A helical minibinder against a carboxypeptidase regulatory-like domain

The target was a carboxypeptidase regulatory-like domain-containing protein from Flavobacteriaceae, possibly represented here by a single domain.

Target sequence: MKKLLVLFFVAICFACSGDDDTGTEEPVPCTEEFVYGLSVQVRDAATGAIISGGVTVVAQDGTYTETLDFMFDTHVGAGERPGVYTLTASKEGFVTKMAGPVTVELTEDMCHVITESVTIKLEAN

Starting binder, 76 residues: DSLKEGIARTRFRMLMEYAQRILEENGGTLSEEQKKHLEEKLEEMFQFMKNKYGELPEELKREQRRELEREFLGKQ

Co-folded model of the target and the binder:
Amino acid sequence: MKKLLVLFFVAICFACSGDDDTGTEEPVPCTEEFVYGLSVQVRDAATGAIISGGVTVVAQDGTYTETLDFMFDTHVGAGERPGVYTLTASKEGFVTKMAGPVTVELTEDMCHVITESVTIKLEAN
Amino acid sequence: DSLKEGIARTRFRMLMEYAQRILEENGGTLSEEQKKHLEEKLEEMFQFMKNKYGELPEELKREQRRELEREFLGKQ
Repeated sequence: MKKLLVLFFVAICFACSGDDDTGTEEPVPCTEEFVYGLSVQVRDAATGAIISGGVTVVAQDGTYTETLDFMFDTHVGAGERPGVYTLTASKEGFVTKMAGPVTVELTEDMCHVITESVTIKLEAN
Repeated sequence: DSLKEGIARTRFRMLMEYAQRILEENGGTLSEEQKKHLEEKLEEMFQFMKNKYGELPEELKREQRRELEREFLGKQ
């Protein structure tokens, strides 16, 4: 399978090729998809451009703390972890900015998180 | 295992979305430098995955390389 598009498997799962109903009431298995709960773009407030270097974004949910992983042009984290997150974005020469709370919830079937997309604009000192 | 491969597939999808954004910003074409940049990002992702989660299956890496090449690099 060259391009694995996760088709809608609402009520059916990755192994739901056995979609025959044999009178089972078994729960539908979760897909093996991995979902980040947070997707954060950090932009220069003056130019609107993505800041691609030197930015740290920290997500906090109570005592849980995670430094988000910068991937290409986006900071990601809270992988499969629901919670209520406060975000802090910082860069040398810029005013530190906070965002949130951002609530990351599970899907209705409780199998994955729903990704919350956030933009934080930093202002130079 | 299936978690590691799930993470790799998600990161690859994000790379393909990133590549699409670059393509659109560049008016529907990629320069040779931009193509090299995308290739480097894919290999960096494989190295990141190896360091944090362990080596990905060679078949998966080969599949992802071919897809990037086909969709954005004009090599297929």

The target's site comprised Asp69, Met71 and Val76 on strands, and Glu32, Glu33, Phe34, Tyr36, Phe72 and Asp73 in loops, a mixture of hydrophobic and acidic side chains. The binder met it with two helices. All structures and binding outcomes described here were computed, and none came from measurement. Each mutant was made from, and compared with, the best design so far, called the reference.

The predicted affinity conferred by Arg11→Lys and Met14→Asp, both in the binder's first helix, trailed that of the reference. Arg11 had formed a hydrogen bond to target Tyr36, a salt bridge to Asp69 and a contact with Met71; lysine kept only the hydrogen bond. Met14 had lain against target Tyr36, Met71, Phe72 and Val76, whereas aspartate reached only Phe72. A short, charged side chain probably suited this hydrophobic patch poorly.

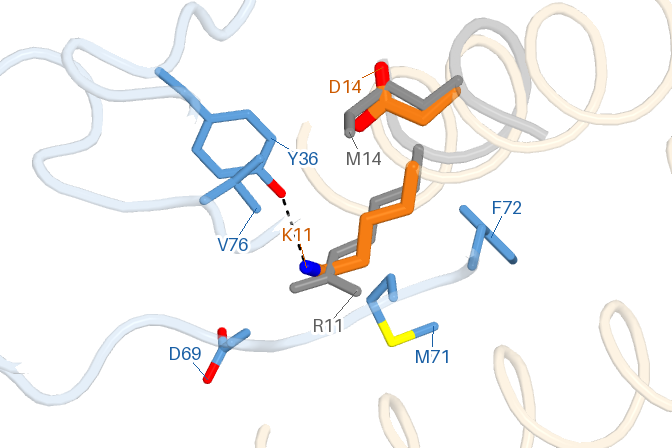
Arg11→Lys and Met14→Asp near target Tyr36, Asp69, Met71 and Phe72, with old side chains gray, new ones orange and target residues blue. Only one of the repeated predictions is pictured each time, with dashes for its possible hydrogen bonds; only those that persist from model to model count as bonds in the text.

With Arg11→Tyr and, in the second helix, Met45→Phe, predicted binding improved over the reference. Tyrosine gave up the hydrogen bond to target Tyr36, replaced the Asp69 salt bridge with a hydrogen bond, and rested against Asp69, Met71 and Val76. Binder Phe45 reached target Phe72, where methionine had made no lasting contact, and binder Phe48 gained target Met71. Broader nonpolar coverage was a plausible cause. Both changes were carried forward.

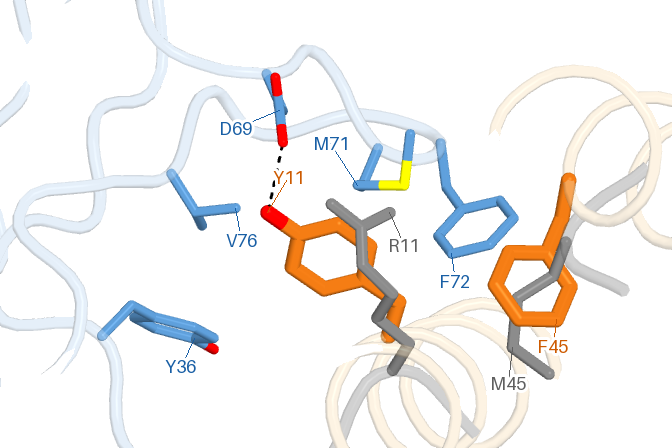
Arg11→Tyr and Met45→Phe near target Asp69, Met71, Phe72 and Val76.

When Arg13→Asn and Tyr18→Leu were included in the first helix, the binder was expected to fall far short of the reference. Asparagine lost the salt bridge to target Glu33. Tyr18 had covered target Phe72 and Asp73, but the smaller leucine met only Phe72. Either loss could have contributed.

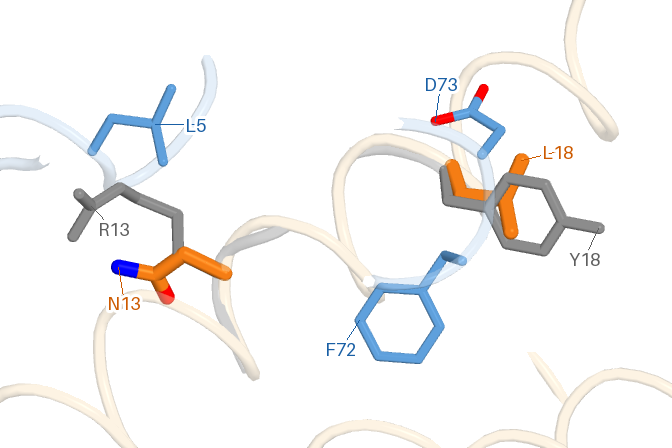
Tyr18→Leu and Arg13→Asn with target Leu5, Phe72 and Asp73, the old binder superimposed on the new pose.

The modelled affinity conferred by Leu15→Met and Phe48→Met lay far below that of the reference. Position 15, in the first helix, still touched target Phe72. Position 48, in the second, kept target Met71 but lost Asp69, while binder Phe45 gained a contact with Met71. These modest differences hardly explained so large a decline, although flexible methionines may have filled the space less snugly.

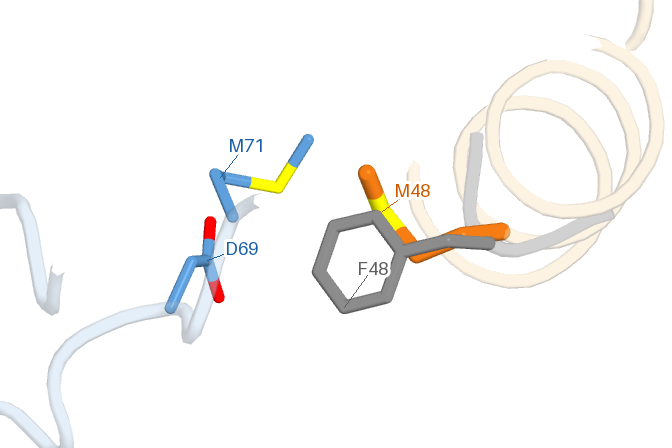
Phe48→Met beside target Asp69 and Met71.

With Gly6→Met and Arg21→Ser, both in the first helix, computed binding held about steady, and the reference was retained. Glycine had only grazed target Phe34, whereas methionine lay against Glu32. Serine gave up the salt bridge to target Asp73. Either that bridge contributed little or the new contact offset its loss.

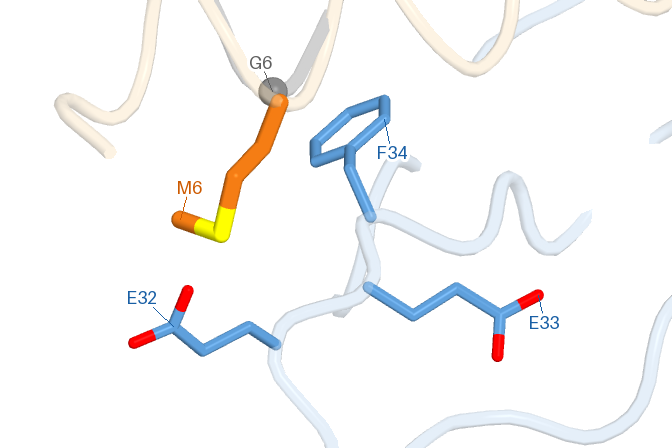
Gly6→Met near target Glu32, Glu33 and Phe34.

Carrying Arg13→Lys and Pro57→Asp, the binder was predicted to track the reference closely, and neither change was kept. Lysine, though still positive, did not maintain the salt bridge to target Glu33. Position 57, in a binder loop, had no persistent partner before or after. The bridge therefore seemed dispensable, which pointed toward Tyr18→Leu as the costlier change in the earlier pair.

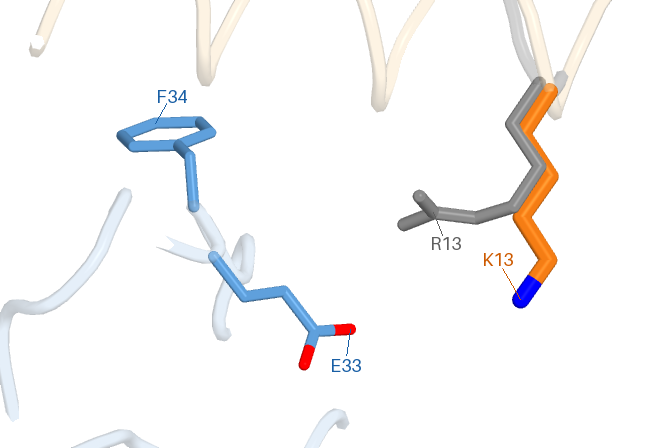
Arg13→Lys beside target Glu33 and Phe34.

The predicted affinity conferred by Arg13→Tyr and Tyr18→Ile trailed that of the reference by a wide margin. The original residues had engaged target Glu33, and Phe72 and Asp73, respectively. The mutant could not be placed reliably on the target, so its contacts were unknown. The result was nevertheless consistent with a need for tyrosine's broad ring at position 18.

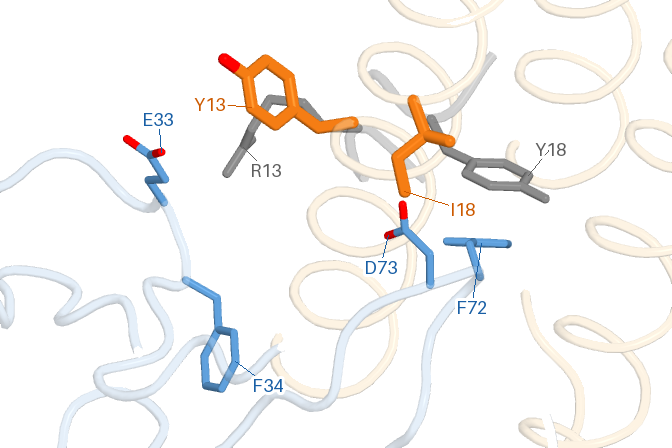
Tyr18→Ile and Arg13→Tyr, superimposed on the reference pose, near target Glu33, Phe34, Phe72 and Asp73.

With Met14→Trp and Tyr53→Leu, modelled binding deteriorated sharply. Of methionine's target partners, tryptophan kept only Val76, turning instead to Ser39 and Thr115, as though too bulky for the original patch. Leucine removed a hydrogen bond from the second helix to target Asp69, and binder Tyr11 no longer lay against target Asp69 or Val76. The disturbance thus spread beyond the changed residues.

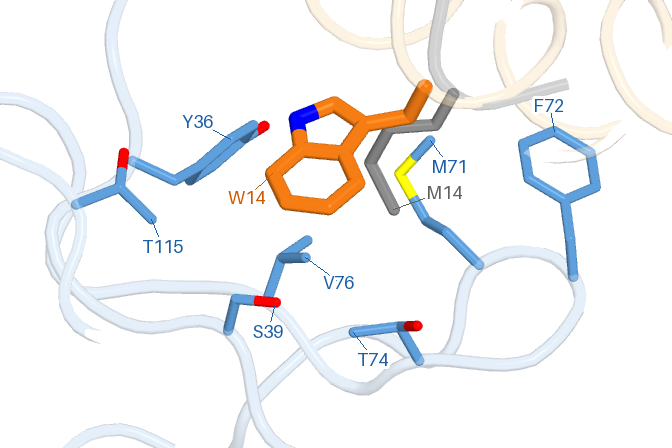
Met14→Trp among target Tyr36, Ser39, Met71, Phe72, Val76 and Thr115.

As long as Gly6→Ala and Tyr11→Leu were included, the binder was expected to outbind the reference. Leucine relinquished target Asp69 and Val76 and settled against Tyr36 and Met71, while alanine lightly brushed target Glu32 and Phe34. Target Met71 also exchanged binder Met14 for Phe45. A compact hydrophobic group may have fitted better here than a hydrogen-bonding ring, and alanine generally stabilizes a helix relative to glycine, but the two effects could not be separated. This mutant became the reference.

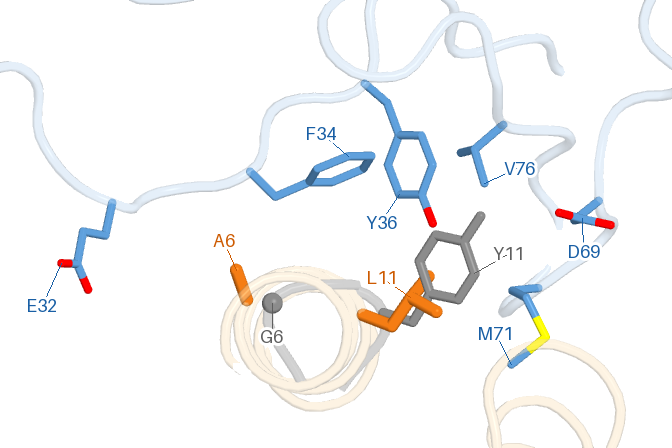
Tyr11→Leu and Gly6→Ala near target Glu32, Phe34, Tyr36, Asp69 and Met71.

The computed affinity conferred by Tyr18→Pro and Phe48→Trp fell far below that of the new reference. Tryptophan preserved the contacts with target Asp69 and Met71, but proline lost those with Phe72 and Asp73, and binder Met14 came away from target Tyr36 and Phe72. Proline lacks the amide hydrogen needed for helical hydrogen bonding and may have distorted this part of the first helix.

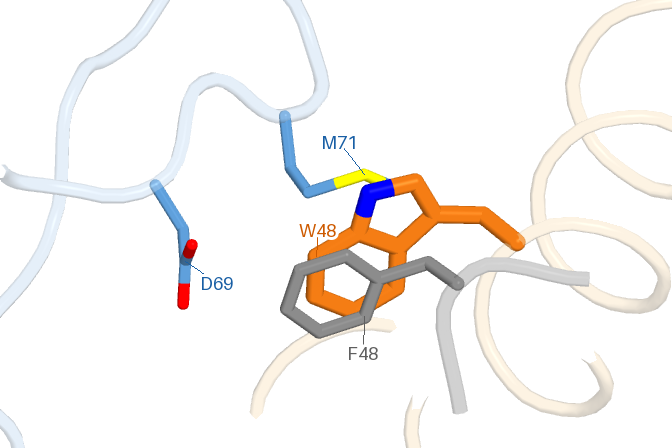
Phe48→Trp beside target Asp69 and Met71.

With Leu15→Asp and Lys41→Phe, predicted binding deteriorated greatly. Both original side chains had leaned on target Phe72, one from each helix. No dependable arrangement of the mutant complex emerged, so the cause remained uncertain. One possibility was the cost of stripping water from a carboxylate placed beside a nonpolar ring.

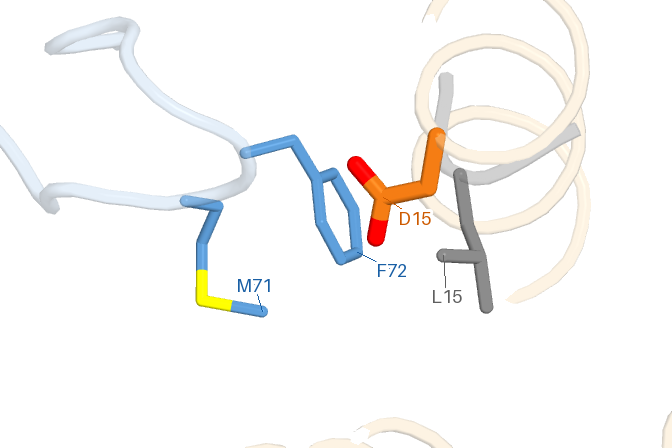
Leu15→Asp, superimposed on the reference pose, beside target Met71 and Phe72.

Bearing Ala6→Glu and Phe48→Leu, the binder was expected to underperform the reference. Where alanine had made only glancing contact, glutamate pressed against target Glu32, bringing two negative charges together. Leucine retained target Met71 but lost Asp69, and binder Phe45 parted from target Met71. Both repulsion and reduced packing could have played a part.

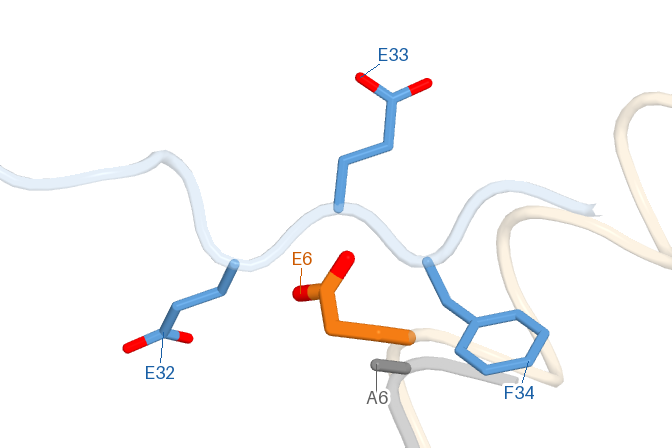
Ala6→Glu near target Glu32, Glu33 and Phe34.

The predicted affinity conferred by Leu11→Phe and Phe48→Tyr trailed that of the reference. Phe11 added target Val76 to leucine's partners, Tyr36 and Met71, while Tyr48 stayed against target Met71 and now met Asp69 through a hydrogen bond. Binder Met14, however, lost target Tyr36. The larger ring at position 11 may have gained its contact by crowding this neighbor one helical turn away.

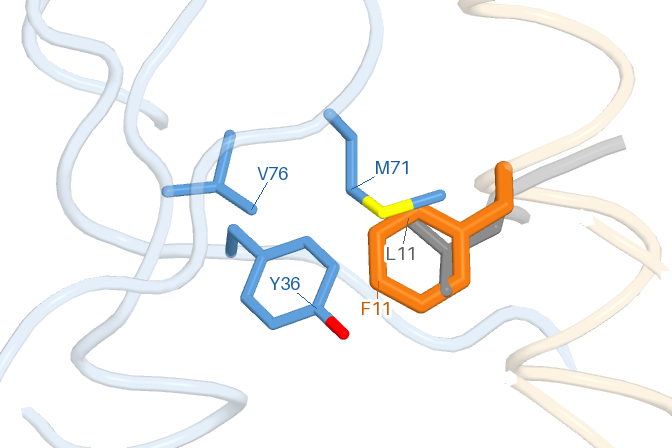
Leu11→Phe among target Tyr36, Met71 and Val76.

With Leu11→Phe and Lys52→Asn, computed binding deteriorated steeply. Phe11 made the same contacts as in the preceding mutant, and binder Met14 again lost target Tyr36. In addition, asparagine removed a salt bridge between the second helix and target Asp69. The larger decline suggested that this bridge mattered, although the two mutants also differed at position 48.

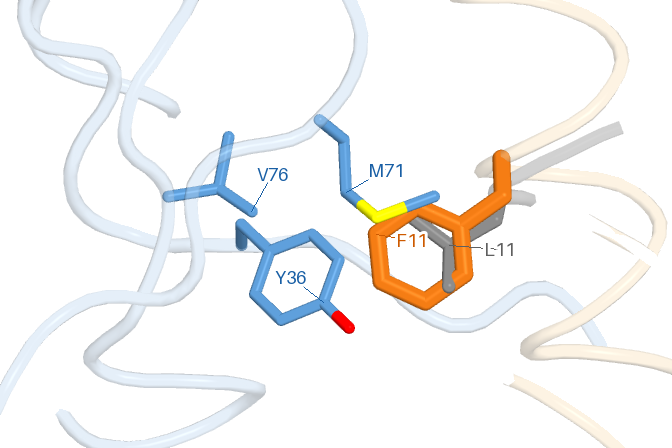
Leu11→Phe with target Tyr36, Met71 and Val76.

When Leu3→Trp and Leu11→Ile were included, the binder was predicted to roughly match the reference, which stayed in place. Near the start of the first helix, tryptophan lost leucine's contact with target Phe34, though binder Thr10 now lay against that residue. Isoleucine kept target Tyr36 and Met71 and added Phe72, and Met71 switched from binder Phe45 back to Met14. Position 11 appeared to tolerate another branched side chain of the same size.

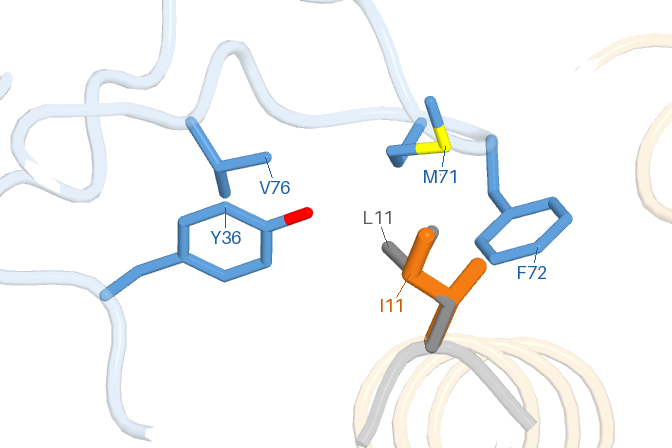
Leu11→Ile among target Tyr36, Met71, Phe72 and Val76.

The modelled affinity conferred by Leu11→Met and Met14→Ala was lower than that of the reference. Met11 preserved the contacts with target Tyr36 and Met71, but Ala14 touched only target Phe72, losing Tyr36 and Val76. A methyl group was probably too short to span the patch.

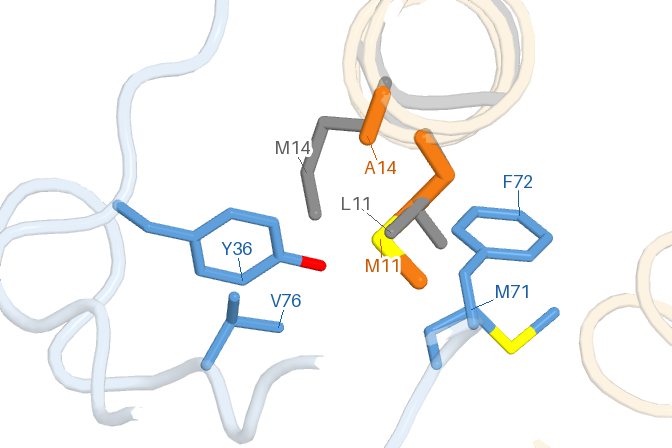
Leu11→Met and Met14→Ala near target Tyr36, Met71, Phe72 and Val76.

The best design overall differed from the start by Gly6→Ala, Arg11→Leu and Met45→Phe. Its predicted binding was far better than that of the starting binder, and its interface was modelled with confidence.

Final sequence: DSLKEAIARTLFRMLMEYAQRILEENGGTLSEEQKKHLEEKLEEFFQFMKNKYGELPEELKREQRRELEREFLGKQ

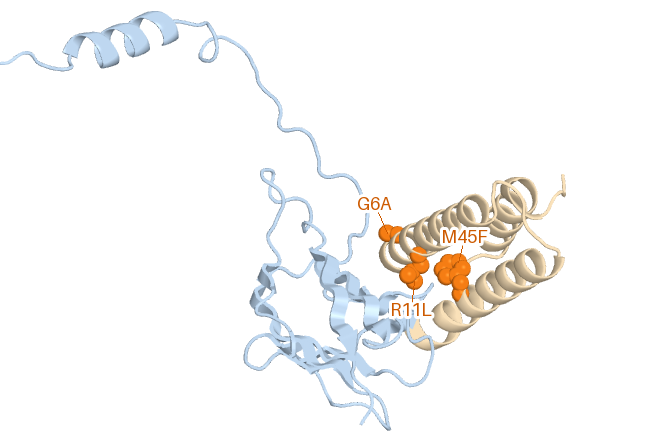
The final complex, with the target pale blue, the binder pale orange and the side chains that differ from the start as orange spheres.

The predictions favored a binder that covered target Tyr36, Met71, Phe72 and Val76 with hydrophobic side chains of well-matched size. Because changes always came in pairs, the preferences at single positions remained inferences. On the binder's first helix, these were leucine or isoleucine at 11, methionine at 14, leucine at 15 and tyrosine at 18. On the second, they were phenylalanines at 45 and 48, with Lys52 paired with target Asp69 and Lys41 resting on target Phe72. Binder Leu3 and Ile7 covered target Phe34, whose backbone formed a hydrogen bond with binder Thr10, although positions 7 and 10 were never varied. The salt bridges to target Glu33 and Asp73 seemed less important.

The predictions disfavored designs with an acidic residue at binder position 6, 14 or 15, a much smaller or larger residue at 14, phenylalanine in place of Leu11, or the loss of Tyr18, Phe48 or Lys52. Despite the site's many acidic residues, they pointed to close hydrophobic fit from both helices as its main demand.